Substitutions in a minibinder against an AhpD family protein

The target was an alkylhydroperoxidase AhpD family core domain-containing protein from Neisseriaceae.

Target sequence: MRKREPARLDFNEIGKRYDNVIRQVEGLLAENTIEPKLRELVKIRAAQINGSLFHVDKHVKLAKSLGEQELRLHHLSIWYDSDLFSDRERAALQWTELLTKLCGHGVSRKDYDYIKDFFSEEELVDLSFIIATANSRHRLAAAFLPEVGVEDNWLGFTK

Starting binder sequence: SEQAAYLRIRLRIMLRAFEEEGIDSEEVRRARAALAEAEATGGPPDREVYRRMDRFTIENGPPPFF

The two are predicted to dock like this:
Amino acid sequence: MRKREPARLDFNEIGKRYDNVIRQVEGLLAENTIEPKLRELVKIRAAQINGSLFHVDKHVKLAKSLGEQELRLHHLSIWYDSDLFSDRERAALQWTELLTKLCGHGVSRKDYDYIKDFFSEEELVDLSFIIATANSRHRLAAAFLPEVGVEDNWLGFTK
Amino acid sequence: SEQAAYLRIRLRIMLRAFEEEGIDSEEVRRARAALAEAEATGGPPDREVYRRMDRFTIENGPPPFF
């Protein structure tokens, strides 16, 4: 049976001075205008796009702790064709796709005008910082392969 | 509220991390009391206690990833 490669550098300890600042940003994001279940959905979707197993595992568990439904989590990777997400949730998921899959062309005016129908200026900035900060975490995890599930006791899950 | 539940979960994660380390400080004791009250009422933990514990966790604890 294939086993996942062991964790590489302990980048959070070596880079603690950077990690401490990122965690302060995440503390602010934890109290922003975006509702918590939506914050978790966009983090999971970004992690799926970036192939970050660490973050998919963690944020699915957090979403379930908030009462997120299993079927919605199963549909999330194919959210575009699903009827289980509200128009606001679909707009946020589209924004997650755009900010995660950047192709050197940025975000079009059409797409920018569209998202403004669903989020106030403050909400859109809050949503965008959630997505951007999550992407930074996914890139670090892709490079250094932190052990999946190390926070399970703290999250209240047993294997 | 959804936000109140989220803050209770976040605070619980912090407290479990310090309990695993055997750390018992004034910040941890105050946060534990604030969580117990929030769980009993269904509301958010006391804002000042929560934010102080978040700062303490960043500075002194193993880092929960969010």
């Amino acid at each position: 049976m294939r086993k996942r490669e062991p964790a590489r550098l302990d980048f959070n300890e070596i880079g603690k001075r950077y990690d401490n600042v990122i965690r302060q940003v995440e503390g602010l994001l934890a109290e922003n205008t975006i509702e918590p279940k939506l914050r978790e959905l966009v983090k999971i979707r970004a992690a799926q796009i970036n192939g970050s197993l660490f973050h998919v595992d963690k944020h699915v568990k957090l979403a379930k702790s908030l009462g997120e439904q299993e079927l919605r989590l199963h549909h999330l990777s194919i959210w575009y064709d699903s009827d289980l997400f509200s128009d606001r949730e679909r707009a946020a998921l589209q924004w997650t796709e755009l900010l995660t899959k950047l192709c050197g062309h940025g975000v079009s005016r059409k797409d920018y005008d569209y998202i403004k129908d669903f989020f106030s200026e403050e909400e859109l900035v809050d949503l965008s910082f959630i997505i951007a900060t999550a992407n930074s975490r996914h890139r670090l995890a892709a490079a250094f392969l932190p052990e999946v599930g190390v926070e399970d006791n703290w999250l209240g899950f047993t294997k | 509220s959804e936000q109140a539940a989220y803050l209770r979960i976040r605070l619980r994660i912090m407290l479990r991390a310090f309990e695993e380390e055997g750390i018992d400080s004034e910040e941890v004791r105050r946060a534990r009391a604030a969580l117990a009250e929030a769980e009993a009422t269904g509301g958010p933990p006391d804002r000042e206690v929560y934010r102080r514990m978040d700062r303490f966790t960043i500075e002194n604890g193993p880092p929960p990833f969010f």

All structures and binding effects described here came from computation, and none was measured.

The first design, E2D/T57E/I58Q, was computed to be strongly unfavorable against the starting binder, which served as the reference. In that reference, binder Glu2 on helix 1 lay against target Pro36 and Lys37, and binder Ile58 on helix 3 covered target Asn20, Arg23 and Gln24. The variant could not be placed reliably. Shortening the glutamate and making the isoleucine polar may have loosened both patches.

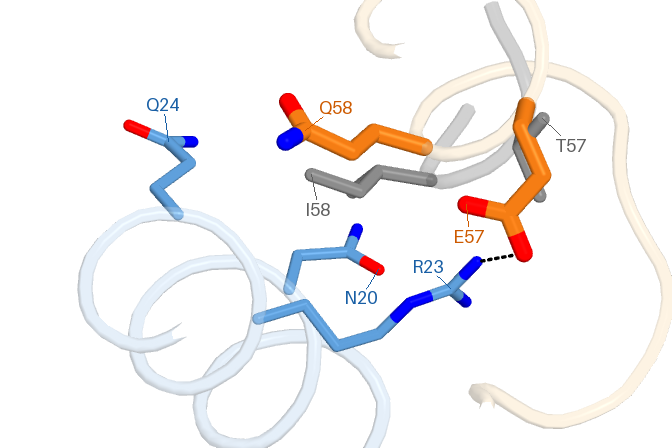
I58Q and T57E near target Asn20, Arg23 and Gln24, with old side chains in gray, new ones in orange and target residues in blue. These views use one predicted model apiece and draw its polar contacts as dashes; only those that persist from model to model count as bonds in the text.

E2A/I58R/F66D was also computed to be highly unfavorable, and gave no dependable bound model. Alanine could not supply the side-chain hydrogen bond from binder Glu2 to the target Lys37 backbone, and binder Arg58 would have brought positive charge near target Arg23. Binder Phe66 had only grazed the surface.

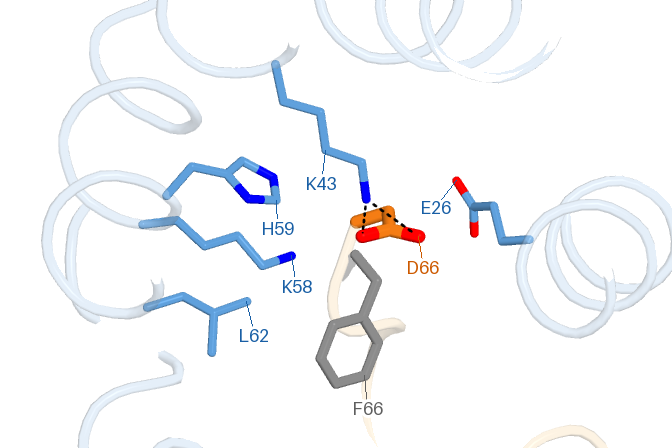
F66D with target Glu26, Lys43, Lys58, His59 and Leu62.

For Q3V/R16D/P64K, a large unfavorable effect was computed, and the placement was likewise uncertain. Binder Gln3 had hydrogen-bonded to target Ala30 and Arg39, while binder Arg16 had rested on target Trp154 and bonded to its backbone. A short, acidic aspartate was unlikely to do the arginine's job, though its effect could not be separated from the others.

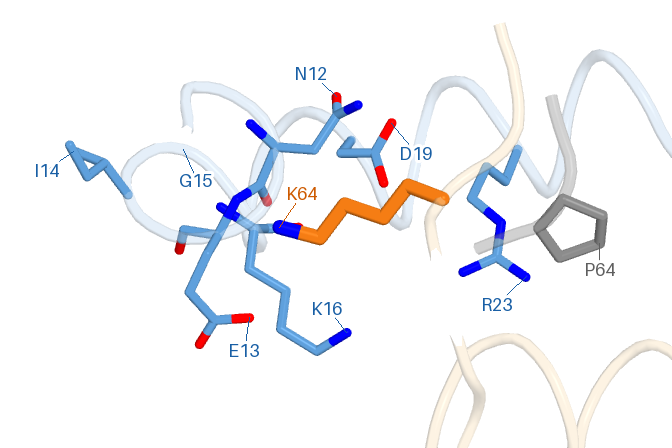
P64K laid onto the earlier design's pose, near target Asn12, Lys16, Asp19 and Arg23.

The pair E20N/R51V was computed to be unfavorable. Binder Glu20 had hydrogen-bonded to target Asn153 and Trp154, and asparagine kept only the first bond. Valine at binder position 51 gave up the salt bridge to target Glu31. New packing of binder Leu7 on target Glu31 and binder Phe66 on target Glu26 apparently did not make up the difference.

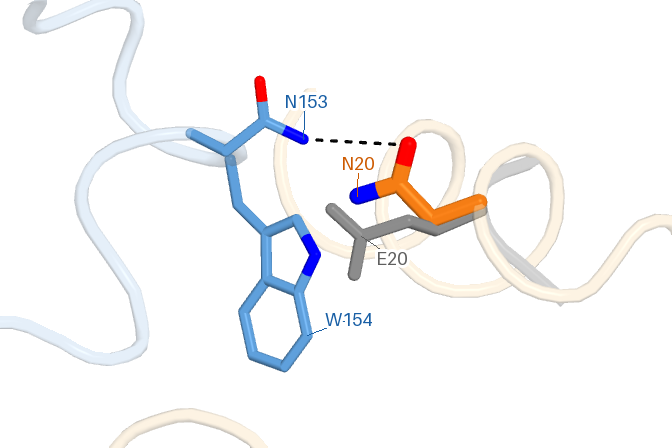
E20N beside target Asn153 and Trp154.

With E2R/E20V/D54H, the computed effect was strongly unfavorable, and no trustworthy complex emerged. The charge reversal at binder position 2 would have put arginine beside target Lys37, and valine could not reproduce the hydrogen bonds of binder Glu20. Both ends of helix 1 may therefore have lost their hold.

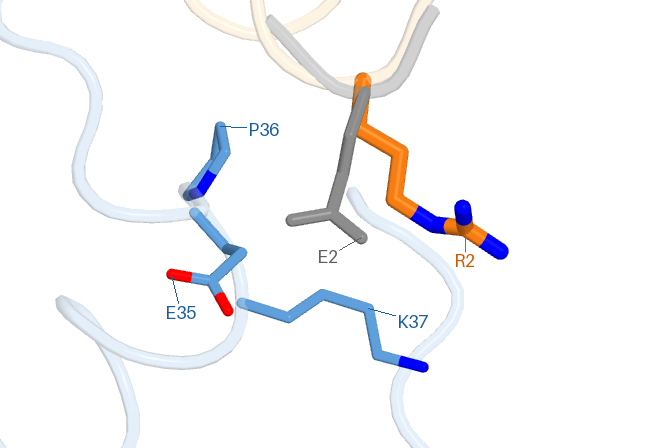
E2R with target Glu35, Pro36 and Lys37.

A17T/F65L/F66L came out unfavorable in the calculation. Binder Ala17 had fitted against target Trp154, whereas the branched threonine hardly met it. In the binder's tail, Phe65 had reached target Asn12, Phe54, Lys58 and Glu151, but leucine held only Lys58. These losses seemed to outweigh the new packing of binder Leu66 against target Glu26 and Arg137.

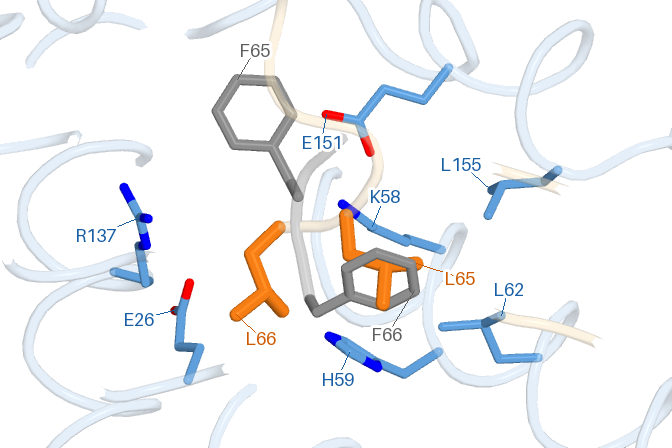
F65L and F66L among target residues including Glu26, Lys58, Arg137 and Glu151.

Y50F/P62A was computed to be very unfavorable. Binder Pro62 had sat against target Trp154, a common pairing of proline with an aromatic ring, and alanine made a backbone hydrogen bond to target Arg23 instead. Binder position 50 lost its faint contacts. Farther away, the bond from binder Arg16 to target Trp154 and the salt bridge from binder Arg51 to target Glu31 disappeared, suggesting a wider shift in how the binder sat.

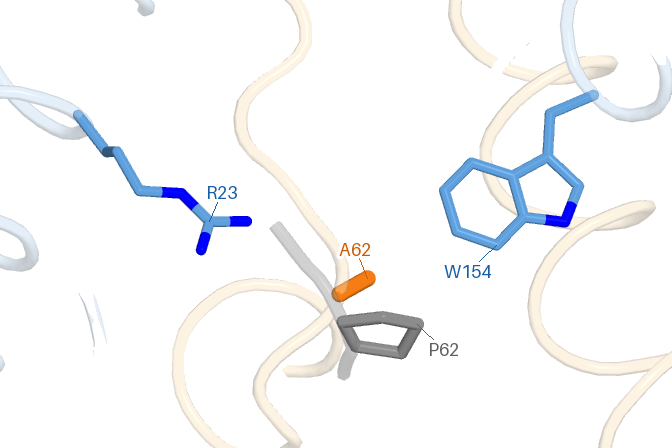
P62A with target Arg23 and Trp154.

For E2M/R16E/R51Y the prediction was again strongly unfavorable, with no reliable arrangement to inspect. The design replaced binder Glu2 and Arg16, both of which had bonded to the target backbone, and removed the positive partner of target Glu31. Losing polar anchors at separate sites was a plausible cause.

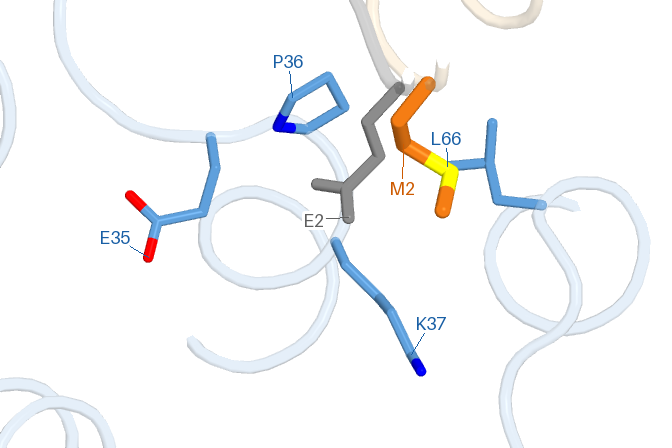
E2M near target Glu35, Pro36, Lys37 and Leu66.

A5F/E20D/P64E was computed to be unfavorable. Binder Phe5 gained packing on target Leu66, binder Asp20 kept the glutamate's hydrogen bonds, and position 64 remained loosely engaged, so the local contacts did not explain the result. The cost may have lain elsewhere, since binder Gln3 no longer packed against target Pro36, nor binder Phe65 against target Glu151.

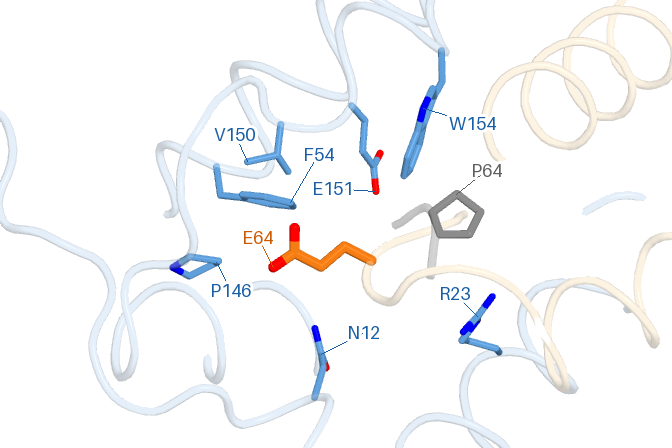
P64E with surrounding target residues including Asn12, Val150, Glu151 and Trp154.

The computed effect of P64Y/F65K was about neutral, leaving the starting binder as the reference. Binder Tyr64 only skimmed the target, as the proline had, and Lys65 gave up the phenylalanine's packing and backbone bonds. Binder Phe66 settled against target Lys58, perhaps in compensation. Despite its broad contacts, binder Phe65 appeared replaceable.

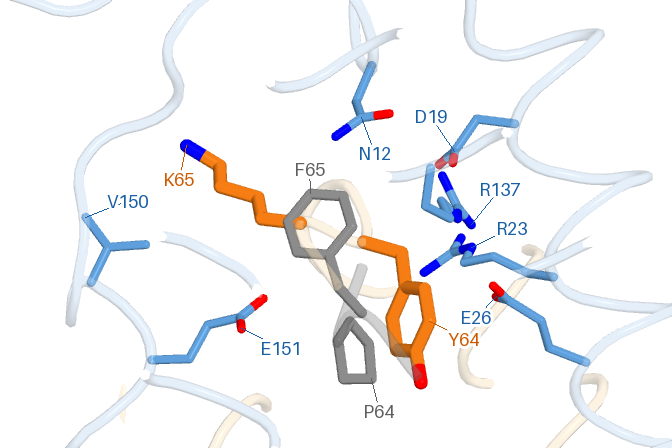
F65K and P64Y, with the old binder laid onto the new pose, near target Asn12, Arg23, Arg137 and Glu151.

I13D/F66Y was computed to be strongly unfavorable, and its position on the target was left unresolved. Binder Ile13 on helix 1 had nestled against target Trp154 and Leu155. Pressing a charged aspartate onto those nonpolar side chains would have stripped it of water without offering a partner. That seemed a likelier cause than adding a hydroxyl to the loosely held binder Phe66, though the two changes were not separated.

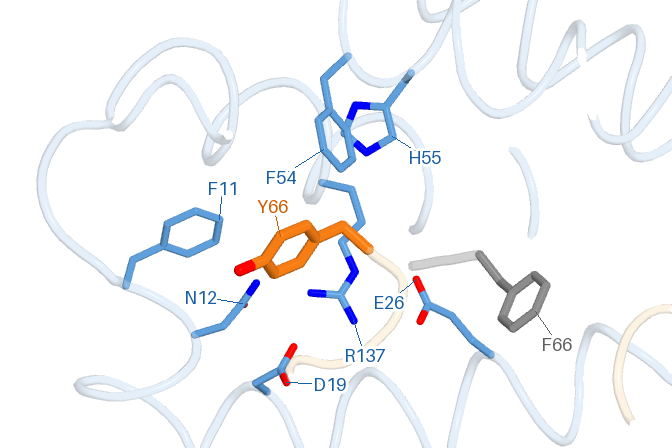
F66Y laid onto the earlier design's pose, near target Asn12, Asp19, Glu26, Phe54 and Arg137.

P64V/F65H was computed to be favorable and became the reference. Where binder Pro64 had made only glancing contact, valine packed against target Trp154 and bonded through its backbone to target Arg23. Binder His65 kept the phenylalanine's contact with target Asn12 but exchanged the rest for target Asp19, Arg23 and Arg137, hydrogen-bonding to Asp19. A ring able to donate a hydrogen bond probably suited this polar patch, although neither substitution was tested alone. Binder Tyr6 also gained packing on target Arg39.

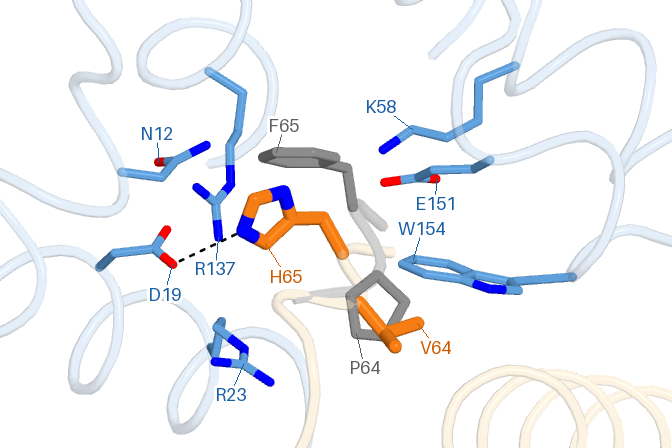
F65H and P64V with target Asn12, Asp19, Arg23, Arg137 and Trp154.

Against this new reference, E2D/R10E had a large unfavorable computed effect. Binder Asp2 still met target Pro36 but lost both the packing and the backbone bond at target Lys37, presumably because it was a carbon shorter. Binder Arg10 had lain on target Ala30, whereas glutamate merely brushed target Leu62. The bond from binder Arg16 to target Trp154 and the packing of binder Tyr6 on target Arg39 also went, so the disturbance seemed to run along helix 1.

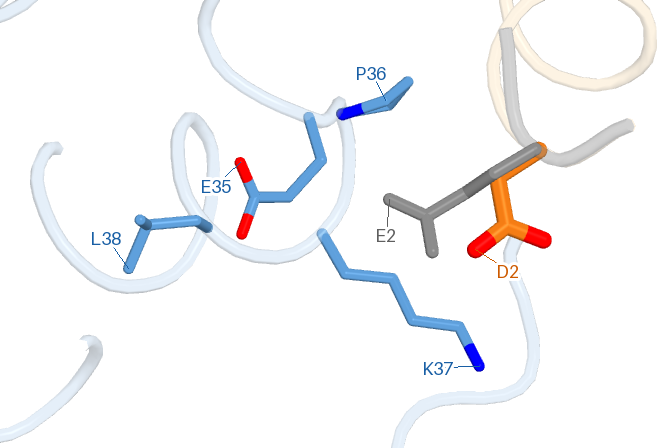
E2D beside target Glu35, Pro36, Lys37 and Leu38.

Q3R/I9L/D54Y was favorable in the calculation, and all three substitutions joined P64V/F65H in the reference. On helix 3, binder Asp54 had scarcely reached target Gly27, but tyrosine lay across target Arg23 and Gly27 and hydrogen-bonded to the Arg23 backbone. Glycine leaves a helix surface open, which may have let the flat ring approach closely. Binder Leu9 kept the isoleucine's contacts with target Ser65 and Leu66, while binder Arg3 gave up the glutamine's hydrogen bonds. The tyrosine was thus the most plausible source of the gain, but no design isolated it.

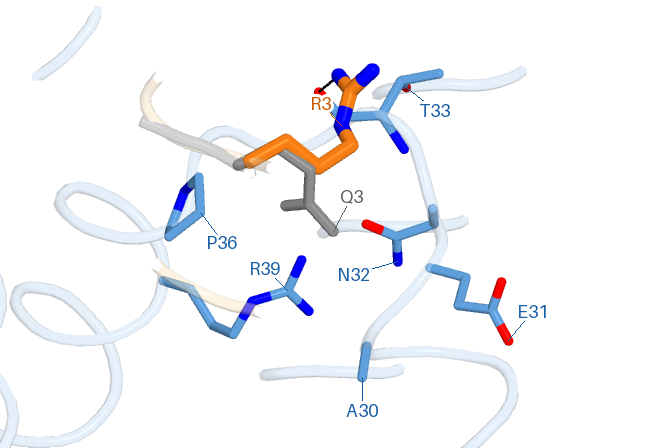
Q3R near target Ala30, Asn32, Thr33, Pro36 and Arg39.

With E2N/I58Y the computed effect was unfavorable. The shorter, neutral asparagine at binder position 2 lost target Lys37 and kept only a faint contact with target Pro36. Binder Tyr58 still covered target Arg23 and Gln24, but traded the isoleucine's packing on target Asn20 for a backbone hydrogen bond. The loosened start of helix 1 was the more evident loss, although either change could have contributed.

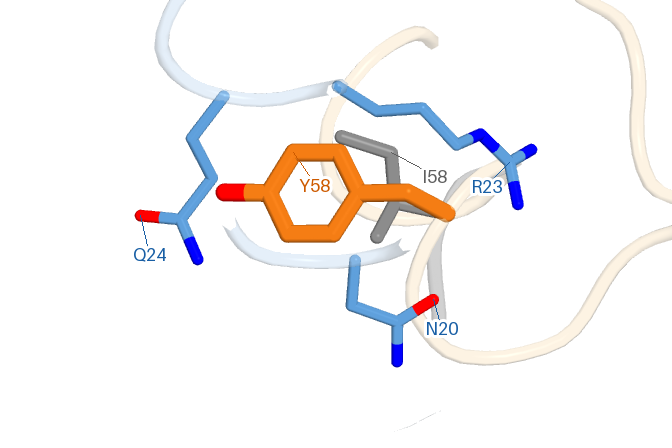
I58Y with target Asn20, Arg23 and Gln24.

R3M/P62A was computed to be unfavorable as well. Binder Met3 packed against target Glu31 and Pro36, more closely than the arginine had. As before, alanine at binder position 62 exchanged the proline's contact with target Trp154 for a backbone bond to target Arg23. Binder Pro63 moved onto that tryptophan and binder His65 lost its packing on target Asn12, which suggested that the rigid Pro62 had helped set the course of the tail.

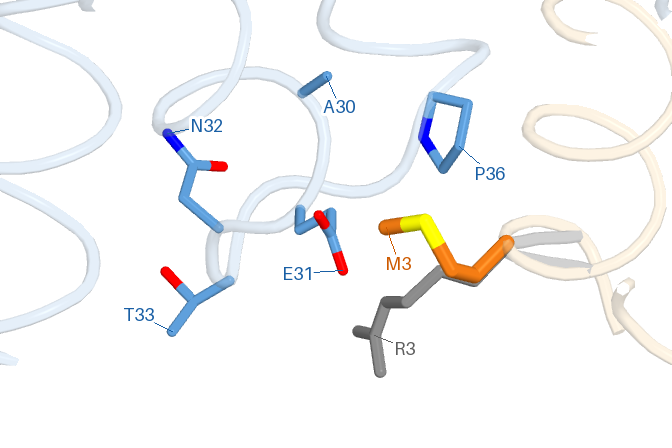
R3M near target Ala30, Glu31, Asn32, Thr33 and Pro36.

E2S/P63Q left the prediction essentially unchanged and was not carried forward. Binder Ser2 lost the glutamate's hold on target Lys37 and only grazed target Pro36. In the tail, where binder Pro63 had been marginally engaged, glutamine reached target Asn12 and hydrogen-bonded to its backbone. A gain at one end of the binder may have cancelled a loss at the other.

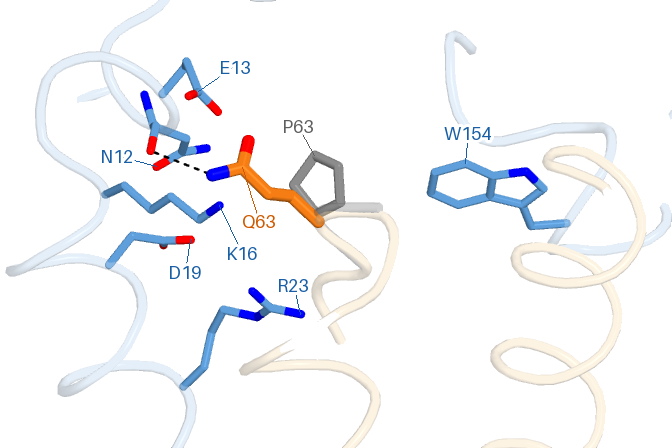
P63Q with target Asn12, Lys16, Asp19, Arg23 and Trp154.

L7F/P63Q was computed to be favorable and became the reference. Binder Leu7 had made no consistent contact, whereas the larger phenylalanine reached target Ala30 and Glu31. Binder Gln63 again bonded to the target Asn12 backbone, and this time also bonded to target Asp19 and lay against target Arg23. Its amide, which can both donate and accept hydrogen bonds, seemed well matched to these polar neighbors. Binder Tyr6 gained a bond to target Arg39, and binder Tyr54 one to the target Gly27 backbone. The difference from the previous design could have come from keeping Glu2, adding Phe7, or both.

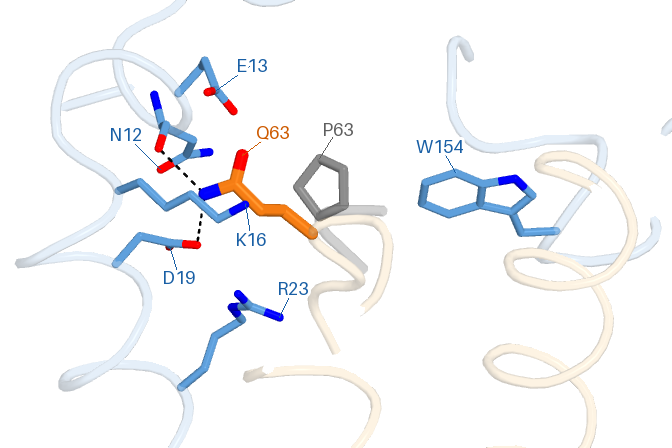
P63Q among target Asn12, Glu13, Lys16, Asp19, Arg23 and Trp154.

That design, carrying Q3R/L7F/I9L/D54Y/P63Q/P64V/F65H, was the best overall. It was computed to be far more favorable than the starting binder, and its interface was predicted with confidence.

Final binder sequence: SERAAYFRLRLRIMLRAFEEEGIDSEEVRRARAALAEAEATGGPPDREVYRRMYRFTIENGPQVHF

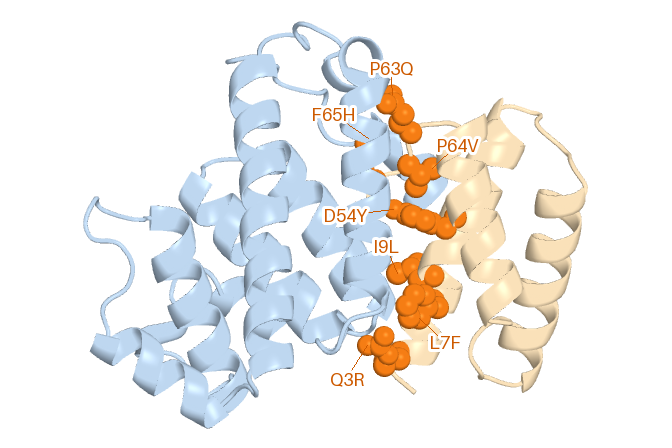
The whole final complex, with the target in pale blue, the binder in pale orange and the side chains that differ from the start as orange spheres.

The predictions favored a binder whose helix 1 was held at both ends. At one end, binder Glu2 had the length and charge to engage target Lys37, which aspartate, asparagine and serine all failed to hold. At the other, target Trp154 was surrounded by the binder's nonpolar Ile13, small Ala17, and hydrogen-bonding Arg16 and Glu20, with Pro62 and Val64 joining from the tail. Between the ends, the binder's aromatic Tyr6 and Phe7 and long Arg10 covered target Ala30, and an aliphatic residue at binder position 9 met target Ser65 and Leu66.

On binder helix 3, the favored set was a positive Arg51 opposite target Glu31, an aromatic Tyr54 over target Arg23 and Gly27, and a nonpolar Ile58. In the tail it was hydrogen-bonding side chains, Gln63 and His65, facing target Asn12 and Asp19. Because substitutions always came in groups, these preferences remained inferences. With that caution, the predictions argued against acidic residues at binder positions 10, 13 and 16, against replacing Glu2, Glu20 or Ile58, and against giving up the Arg51 salt bridge or the Pro62 ring.